Side-chain swaps in an antibody against a YafQ family toxin

A lysine near the start of the target chain offered a long, positively charged side chain to the antibody facing it. The target was a bacterial YafQ family toxin from a type II toxin-antitoxin system, and the binder was an antibody Fv. All structures and binding effects described here were predicted by computation, and none was measured.

Target sequence: MRKVSRTTQFKKDVKRIQKRGKRFDTFKSIIIQLAKGEKLSERFRDHALVGEYKGSRECHIEPDWLLIYELTDDEIVLVRTGSHADLFK

Starting design: VH: QVQLVQSGAEVKKPGASVKVSCKASGYTFTKGKMNWVRQAPGQGLEWMGWIYPKRGWTDYAQKVQGRVTMTADTSTSTAYMDLRSLRSDDTAVYYCARNKRGKPRTIIAVWGQGTTVTVSS VL: DIVMTQTPLSLSVTPGQPASISCKSSQSDDLLSFYPWLYWYLQKPGQPPQLLIYEVSKRASGVPDRFSGSGSGTDFTLKISRVEAEDVGIYYCMQDPLSLLTFGQGTKVEIK

A model of the two together, with the target as the first chain:
């Protein structure tokens, strides 16, 4: 099971999403599955990113709720989370 | 062999800034995080934050958030910790520390020798 | 964030006698605090900390087998079966949920 790390920006992103009243059950379940090295259900659309985010991955907690993460040798780094508008404006 | 060599002792006045360096050798510098931990005289260990040199990503302890900046220079395999608006209670030994290579789990097992920072009027 | 509490904060031990250090962690209300690992470090006088025990009970390379770790949940123990002069220093427990390194206050071990 990989150790989970989070960035300063990820913490800010989570606070923003919490203020919107979102429930975090699915969010937590996805992160646990990723840390265990399990494959996500296809509905979460987990995929590798390209360009400047090459080496990171993205999945969809909900259609407009994204999780950007990066796998290292023995860790998962939680990079960003939020809507498309939050992350890619 | 993994080694972390830190810059020398510093004496500062309140309100100044200090920048401590940590030069790494014996591993691929971009593979993993570098942690910073400090220890005030007669006190325990206090985590300050980490930097991931490959991406420049950081996380900082709440107590120093807003006053600390951690950076890395991948061309020299050197991590830096810059602490601003110094106060007397920032007097401490500052350590860099990282995981040991070759384990499937992250284990903080390699420490620098420490850098003494003294903040006095 | 969690809080790590060590007891005792100081021990004075006759050489060859056992020592035992307790570490208790608070429960975190963080969304992702579901698998914290427990570590023990020794800081000898004038030295940086060194790893003794990882993952509750596993000895780091080169650590003598007189050191043993145990525990589960929130309660953990480091035992030294026979204290030697080289064991003098300050012992810290640590957990790192979400890679936030959290140390106990330290336990100073001295030879009587």
């Amino acid at each position: 099971m990989r150790k989970v790390s989070r960035t300063t920006q990820f913490k800010k992103d989570v606070k923003r999403i919490q203020k919107r009243g979102k429930r975090f059950d699915t969010f937590k379940s996805i992160i646990i599955q990723l840390a265990k090295g399990e494959k996500l259900s296809e509905r979460f659309r987990d995929h590798a990113l390209v360009g400047e985010y090459k080496g990171s991955r993205e999945c969809h907690i909900e259609p407009d709720w994204l999780l950007i993460y990066e796998l290292t040798d023995d860790e998962i780094v939680l990079v960003r989370t939020g809507s498309h508008a939050d992350l890619f404006k | 062999q993994v080694q972390l060599v830190q810059s020398g002792a510093e004496v500062k006045k309140p309100g100044a800034s200090v920048k401590v360096s940590c030069k790494a050798s014996g591993y691929t510098f971009t593979k993993g995080k570098m942690n910073w931990v400090r220890q005030a005289p007669g006190q325990g260990l206090e985590w300050m934050g980490w930097i991931y040199p490959k991406r420049g990503w950081t996380d900082y302890a709440q107590k120093v958030q807003g006053r600390v900046t951690m950076t890395a220079d991948t061309s020299t395999s050197t991590a830096y910790m810059d602490l601003r608006s110094l106060r007397s209670d920032d007097t401490a030994v500052y350590y860099c520390a990282r995981n040991k290579r070759g384990k499937p789990r992250t284990i903080i097992a390699v420490w620098g020798q420490g850098t003494t920072v003294t903040v006095s009027s | 964030d969690i809080v790590m509490t060590q007891t005792p904060l100081s021990l004075s031990v006759t050489p060859g006698q056992p020592a035992s250090i307790s570490c208790k962690s608070s429960q975190s209300d963080d969304l992702l605090s579901f698998y914290p690992w427990l570590y023990w470090y020794l800081q000898k006088p004038g030295q940086p900390p060194q790893l003794l025990i990882y993952e509750v009970s596993k000895r780091a390379s080169g650590v003598p087998d007189r050191f043993s770790g145990s525990g589960s949940g929130t309660d953990f123990t480091l035992k030294i079966s026979r204290v030697e002069a080289e064991d003098v220093g300050i012992y810290y427990c640590m957990q790192d949920p979400l890679s936030l390194l959290t140390f106990g206050q330290g336990t100073k071990v001295e030879i009587k």

Binder residues are labelled heavy or light and numbered sequentially along each chain, without an antibody numbering scheme. At the start, that lysine, target K3, paired with light D96, while heavy K33 and heavy R55 paired with target E75 and E70, respectively. Each trial made one swap in the running best and was compared with it.

Trial 1. Computed for heavy R55S: essentially unaltered binding to the target. The arginine in CDR-H2 had formed a salt bridge with target E70 and hydrogen bonds to target S56 and the backbone of E52 and K54. Serine made only a hydrogen bond to E70, but heavy W57 also gained one to that glutamate, which may have helped offset the loss. The starting design remained the running best.

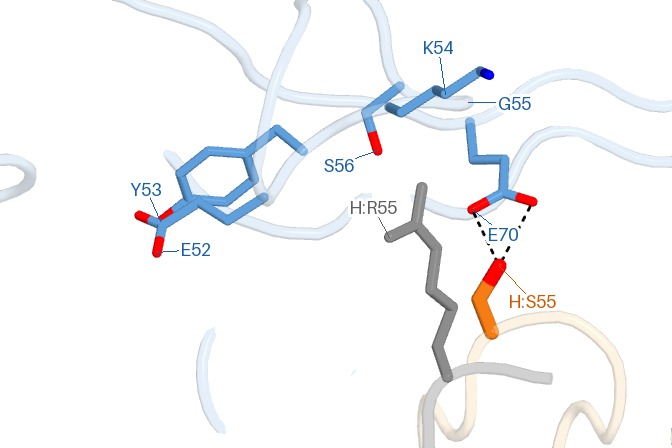
Heavy R55S, with the old side chain in gray, the new one in orange, and target residues including E52, K54, S56 and E70 in blue. In every panel, a dashed line is a polar contact in that particular model; the discussion ignores those that don't recur across predictions.

Trial 2. Once heavy P104H was made, the binder was predicted to bind much as before. The CDR-H3 proline had only grazed target D74, and histidine found no lasting partner. A new hydrogen bond from heavy N99 to target E75 brought no clear benefit, and the swap was not kept.

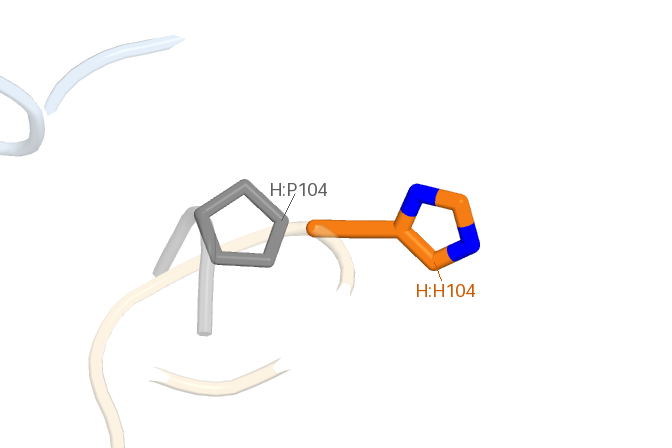
Heavy P104H, with no target residue near enough to be drawn.

Trial 3. With light L100S, the predicted affinity rose. The CDR-L3 leucine had made no stable contact with the target, and serine only brushed target R6. Elsewhere, heavy D59 settled against target T7 and the backbone of heavy Y60 gained a hydrogen bond to target K11, while the backbone of heavy T58 lost one to target T8. The smaller side chain may have helped indirectly by letting the heavy chain sit differently. This variant became the running best.

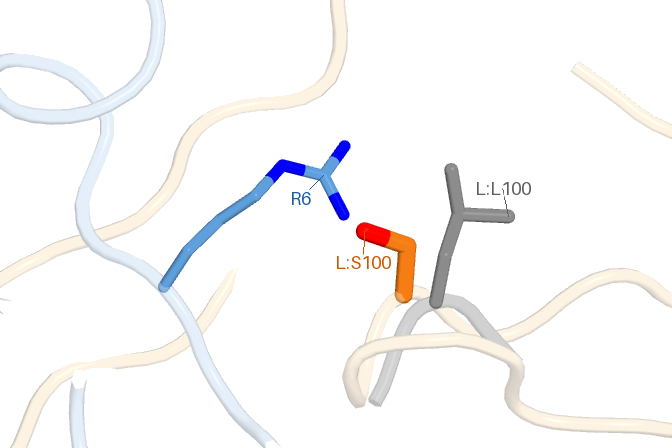
Light L100S beside target R6.

Trial 4. Computed binding for heavy T58N was about the same. This CDR-H2 position held target T8 through a hydrogen bond between backbones, which asparagine preserved. Such a bond needs no particular side chain, which probably explains the tolerance, although heavy D59 lost its hydrogen bond to T8. Threonine stayed.

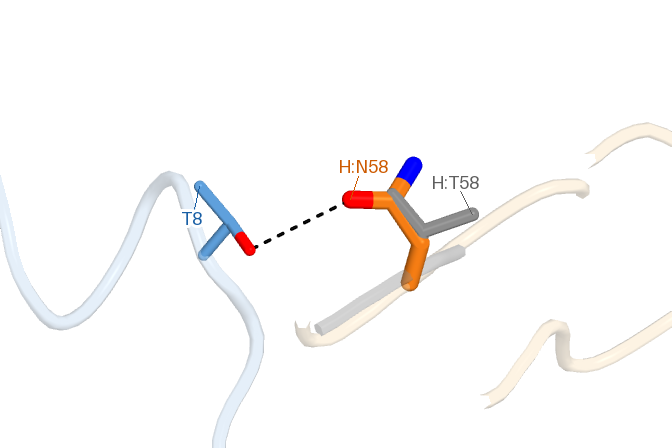
Heavy T58N beside target T8.

Trial 5. Once light Y35V was in place, the modelled binder held the target about as tightly as before. This CDR-L1 tyrosine had rested on target M1 in the starting design but had no persistent contact in the running best. Valine had none either, and the running best was unchanged.

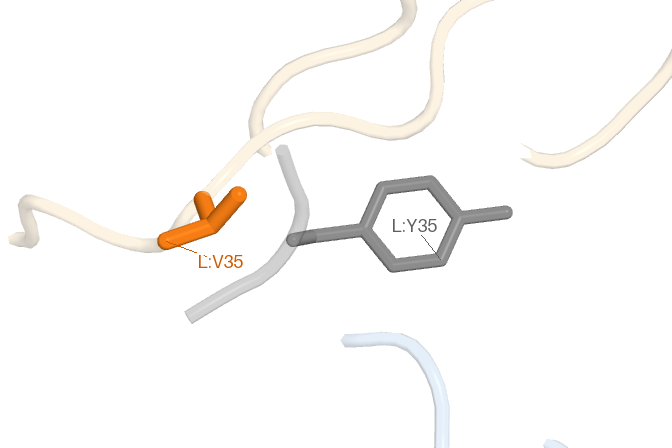
Light Y35V, with the old binder laid onto the new pose and no target residue near enough to be drawn.

Trial 6. With light Y35F, the predicted affinity fell. Phenylalanine, which lacks the tyrosine hydroxyl, lay against target M1, where tyrosine had no firm contact. An added nonpolar contact would usually seem helpful, and removing the ring altogether had been tolerated, so the contacts did not explain this loss. The swap was dropped.

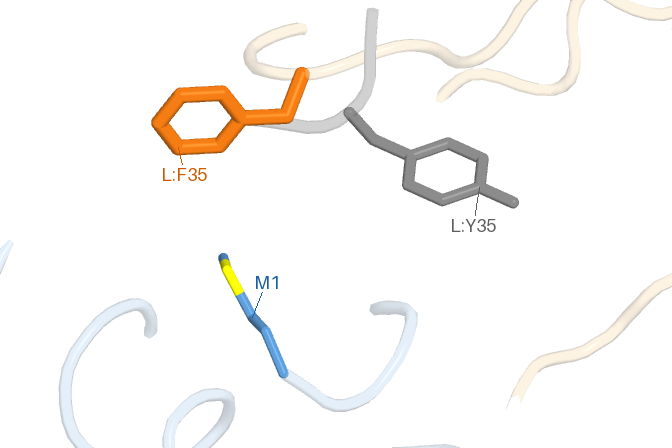
Light Y35F near target M1, with the old binder laid onto the new pose.

Trial 7. For light S99Q, the computation gave little change in binding. Glutamine in CDR-L3 still lay against target S5 but traded serine's hydrogen bond to S5 for one to target E75. Among other shifts, heavy D59 gained a salt bridge with target R6 and let go of target T7 and T8. Gains and losses appeared to cancel, and serine was retained.

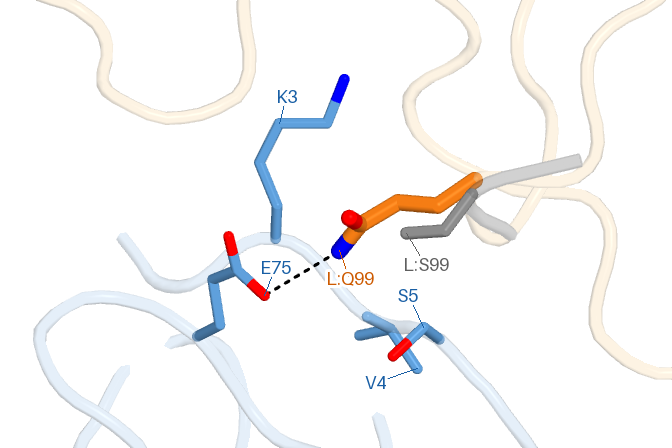
Light S99Q with target K3, V4, S5 and E75.

Trial 8. Once it carried light F34Q, the binder was expected to bind roughly as before. The CDR-L1 phenylalanine had leaned on I32 in a target helix, whereas glutamine only skimmed target M1, I32 and K36. Heavy Y52 now touched target T72 and light S99 hydrogen-bonded to the backbone of target V4, perhaps making up for the missing ring. The swap was not carried forward.

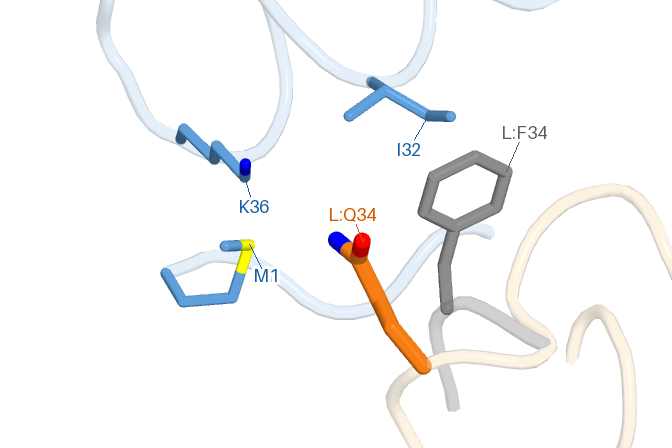
Light F34Q near target M1, I32 and K36, with the old binder laid onto the new pose.

Trial 9. With heavy R55Y, the modelled affinity dropped. Tyrosine touched and hydrogen-bonded to target E70, but gave up the salt bridge and the bonds to target S56 and the K54 backbone. Serine had lost those too, in the starting design, without a clear cost. Lost charge was therefore an incomplete explanation, and a rigid ring may have fitted poorly here. Arginine stayed.

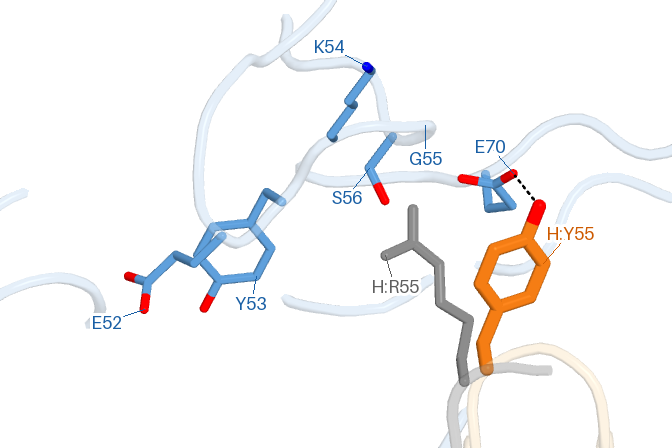
Heavy R55Y with the target stretch from E52 to S56 and target E70.

Trial 10. Computed for light S33G: tighter binding to the target. Neither residue made lasting contact from this CDR-L1 position. Elsewhere, heavy Q65 came against target T8, and light S99 gained a hydrogen bond to the backbone of target V4. Glycine permits backbone shapes that other residues resist, so it may have eased the loop into a better fit. The variant became the running best, now carrying light S33G/L100S.

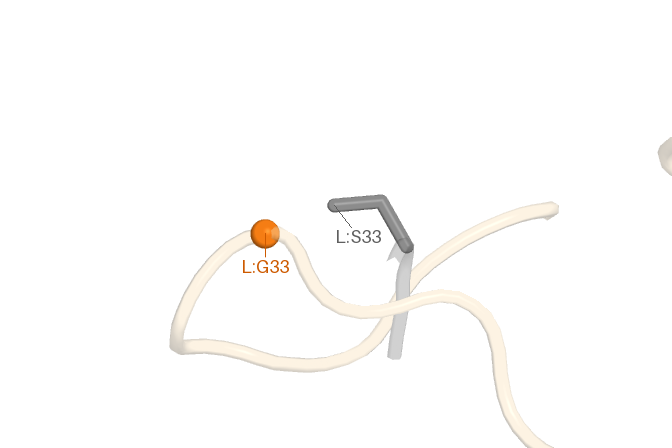
Light S33G, with the old binder laid onto the new pose and no target residue near enough to be drawn.

Trial 11. Once light D96S was introduced, the binder was predicted to bind far more loosely. The CDR-L3 aspartate had lain against target K3 and formed a salt bridge with it, whereas serine offered only a hydrogen bond from its backbone. New contacts elsewhere, including heavy I107 against K3, did not make up the difference. The lysine apparently needed an opposite charge nearby, and the swap was discarded.

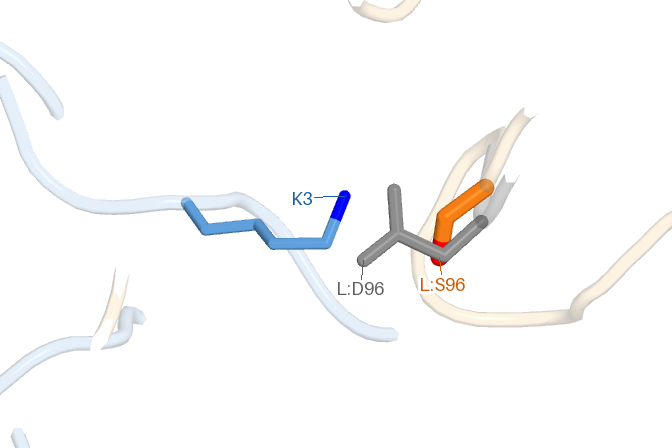
Light D96S beside target K3.

Trial 12. With light D96Y, the predicted affinity fell sharply. The complex could not be modelled reliably, so the new contacts were unknown. Like serine, tyrosine removed the negative charge facing target K3, which suggested a shared cause despite their different sizes. Aspartate was retained.

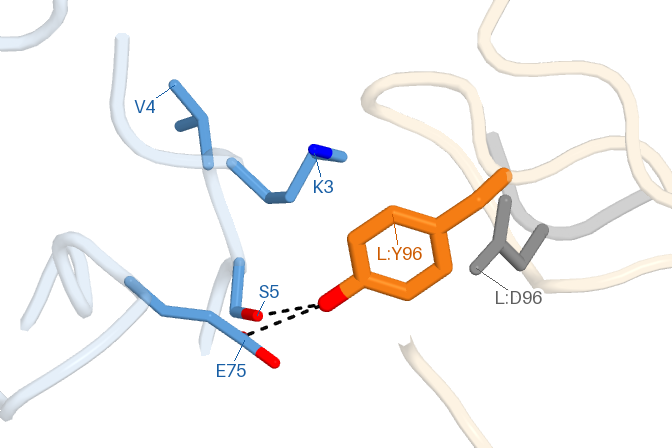
Light D96Y with target K3, V4, S5 and E75.

Trial 13. Computed binding for heavy R55H was weaker. Like tyrosine, histidine touched and hydrogen-bonded to target E70 but lacked arginine's salt bridge and its reach to target K54 and S56. New salt bridges from heavy K54 to target E70 and from heavy R105 to target D74 did not rescue it. This again suggested that a ring suited the position less than a flexible or small side chain. The running best stood.

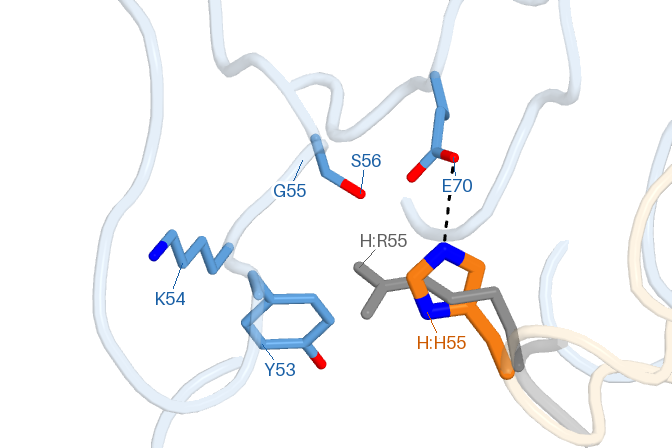
Heavy R55H with the target stretch from Y53 to S56 and target E70.

Trial 14. Once light L98Q was made, the modelled binder held the target more loosely. The CDR-L3 leucine had nestled against target V4 and R6. Glutamine kept those contacts and added a hydrogen bond to R6. Burying an amide means stripping water from it, and the new bond may not have repaid that cost. Leucine stayed.

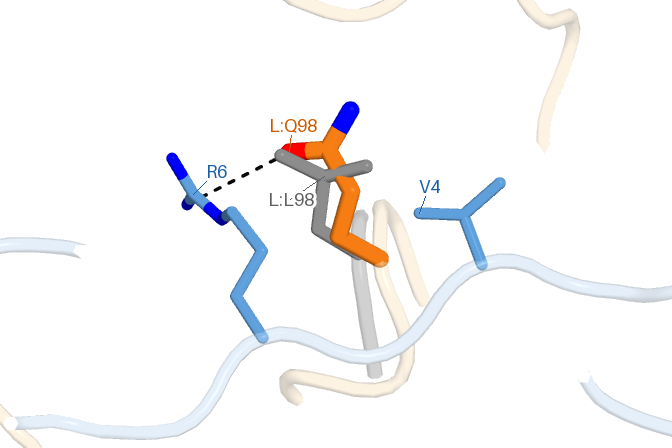
Light L98Q with target V4 and R6.

Trial 15. With heavy W57F, the predicted affinity increased. Phenylalanine in CDR-H2 covered the same target residues as tryptophan: T7, E70, V77 and V79. Heavy Y52 gained contact with target T72 and the backbone of light D96 hydrogen-bonded to target K3, while heavy D59 lost its bond to target T8. The smaller ring may have covered the valines while letting the rest of the interface settle. This variant became the running best.

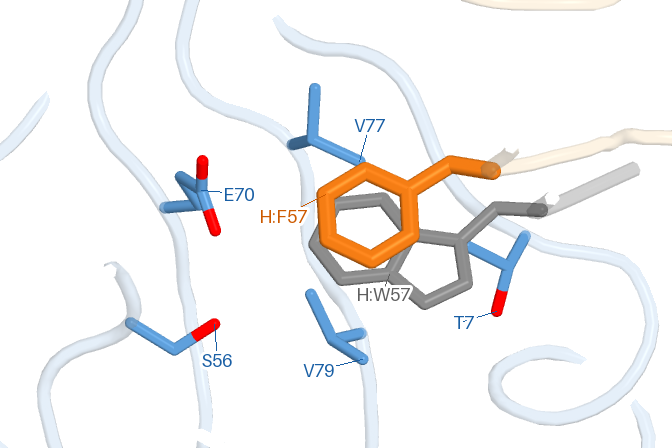
Heavy W57F with target T7, S56, E70, V77 and V79.

Trial 16. For heavy K33N, the computation gave much weaker binding. The CDR-H1 lysine had hydrogen-bonded to target S5 and formed a salt bridge with target E75. Asparagine hydrogen-bonded to both but carried no charge. Although some contacts appeared elsewhere, heavy F57 lost touch with target E70 and V77, and heavy Y60 lost its bond to target K11. Both the charge and the length of lysine probably mattered, and the swap was rejected.

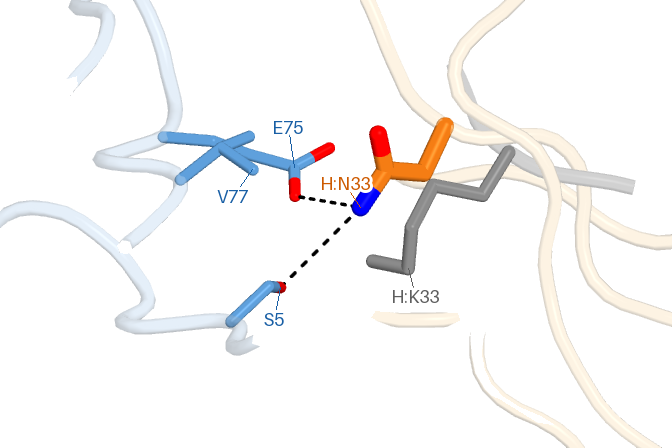
Heavy K33N with target S5, E75 and V77.

The best design overall came from trial 15 and combined heavy W57F with light S33G/L100S. It was predicted to bind far better than the starting design, and its interface was modelled with confidence.

Final design: VH: QVQLVQSGAEVKKPGASVKVSCKASGYTFTKGKMNWVRQAPGQGLEWMGWIYPKRGFTDYAQKVQGRVTMTADTSTSTAYMDLRSLRSDDTAVYYCARNKRGKPRTIIAVWGQGTTVTVSS VL: DIVMTQTPLSLSVTPGQPASISCKSSQSDDLLGFYPWLYWYLQKPGQPPQLLIYEVSKRASGVPDRFSGSGSGTDFTLKISRVEAEDVGIYYCMQDPLSSLTFGQGTKVEIK

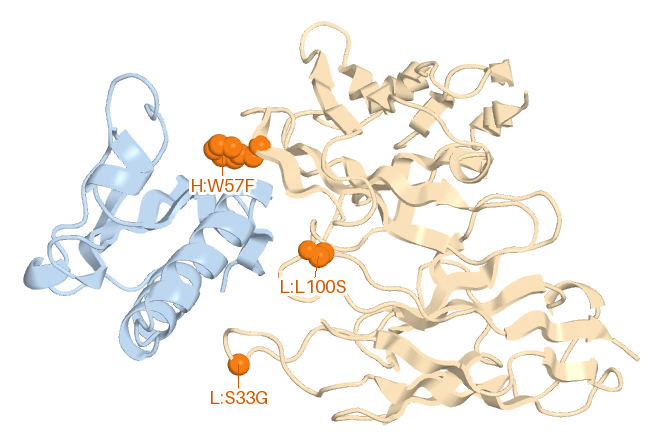
The whole final complex, with the target in pale blue, the binder in pale orange, and the side chains that differ from the start as orange spheres.

Against this target, the predictions favored opposite charges facing the strands: aspartate at light 96 for target K3, and lysine at heavy 33 for target E75. They also favored nonpolar cover, with leucine at light 98 against target V4 and R6, and phenylalanine over tryptophan at heavy 57 against target V77 and V79. Beside target E70, heavy 55 suited arginine and tolerated serine. Glycine at light 33 and serine at light 100 were preferred despite little or no direct contact.

The changes to avoid were neutral replacements at light 96 or heavy 33, tyrosine or histidine at heavy 55, glutamine at light 98 and, for unclear reasons, phenylalanine at light 35. An added hydrogen bond was a poor guide to predicted affinity when it came at the expense of a well-placed charge or a nonpolar side chain.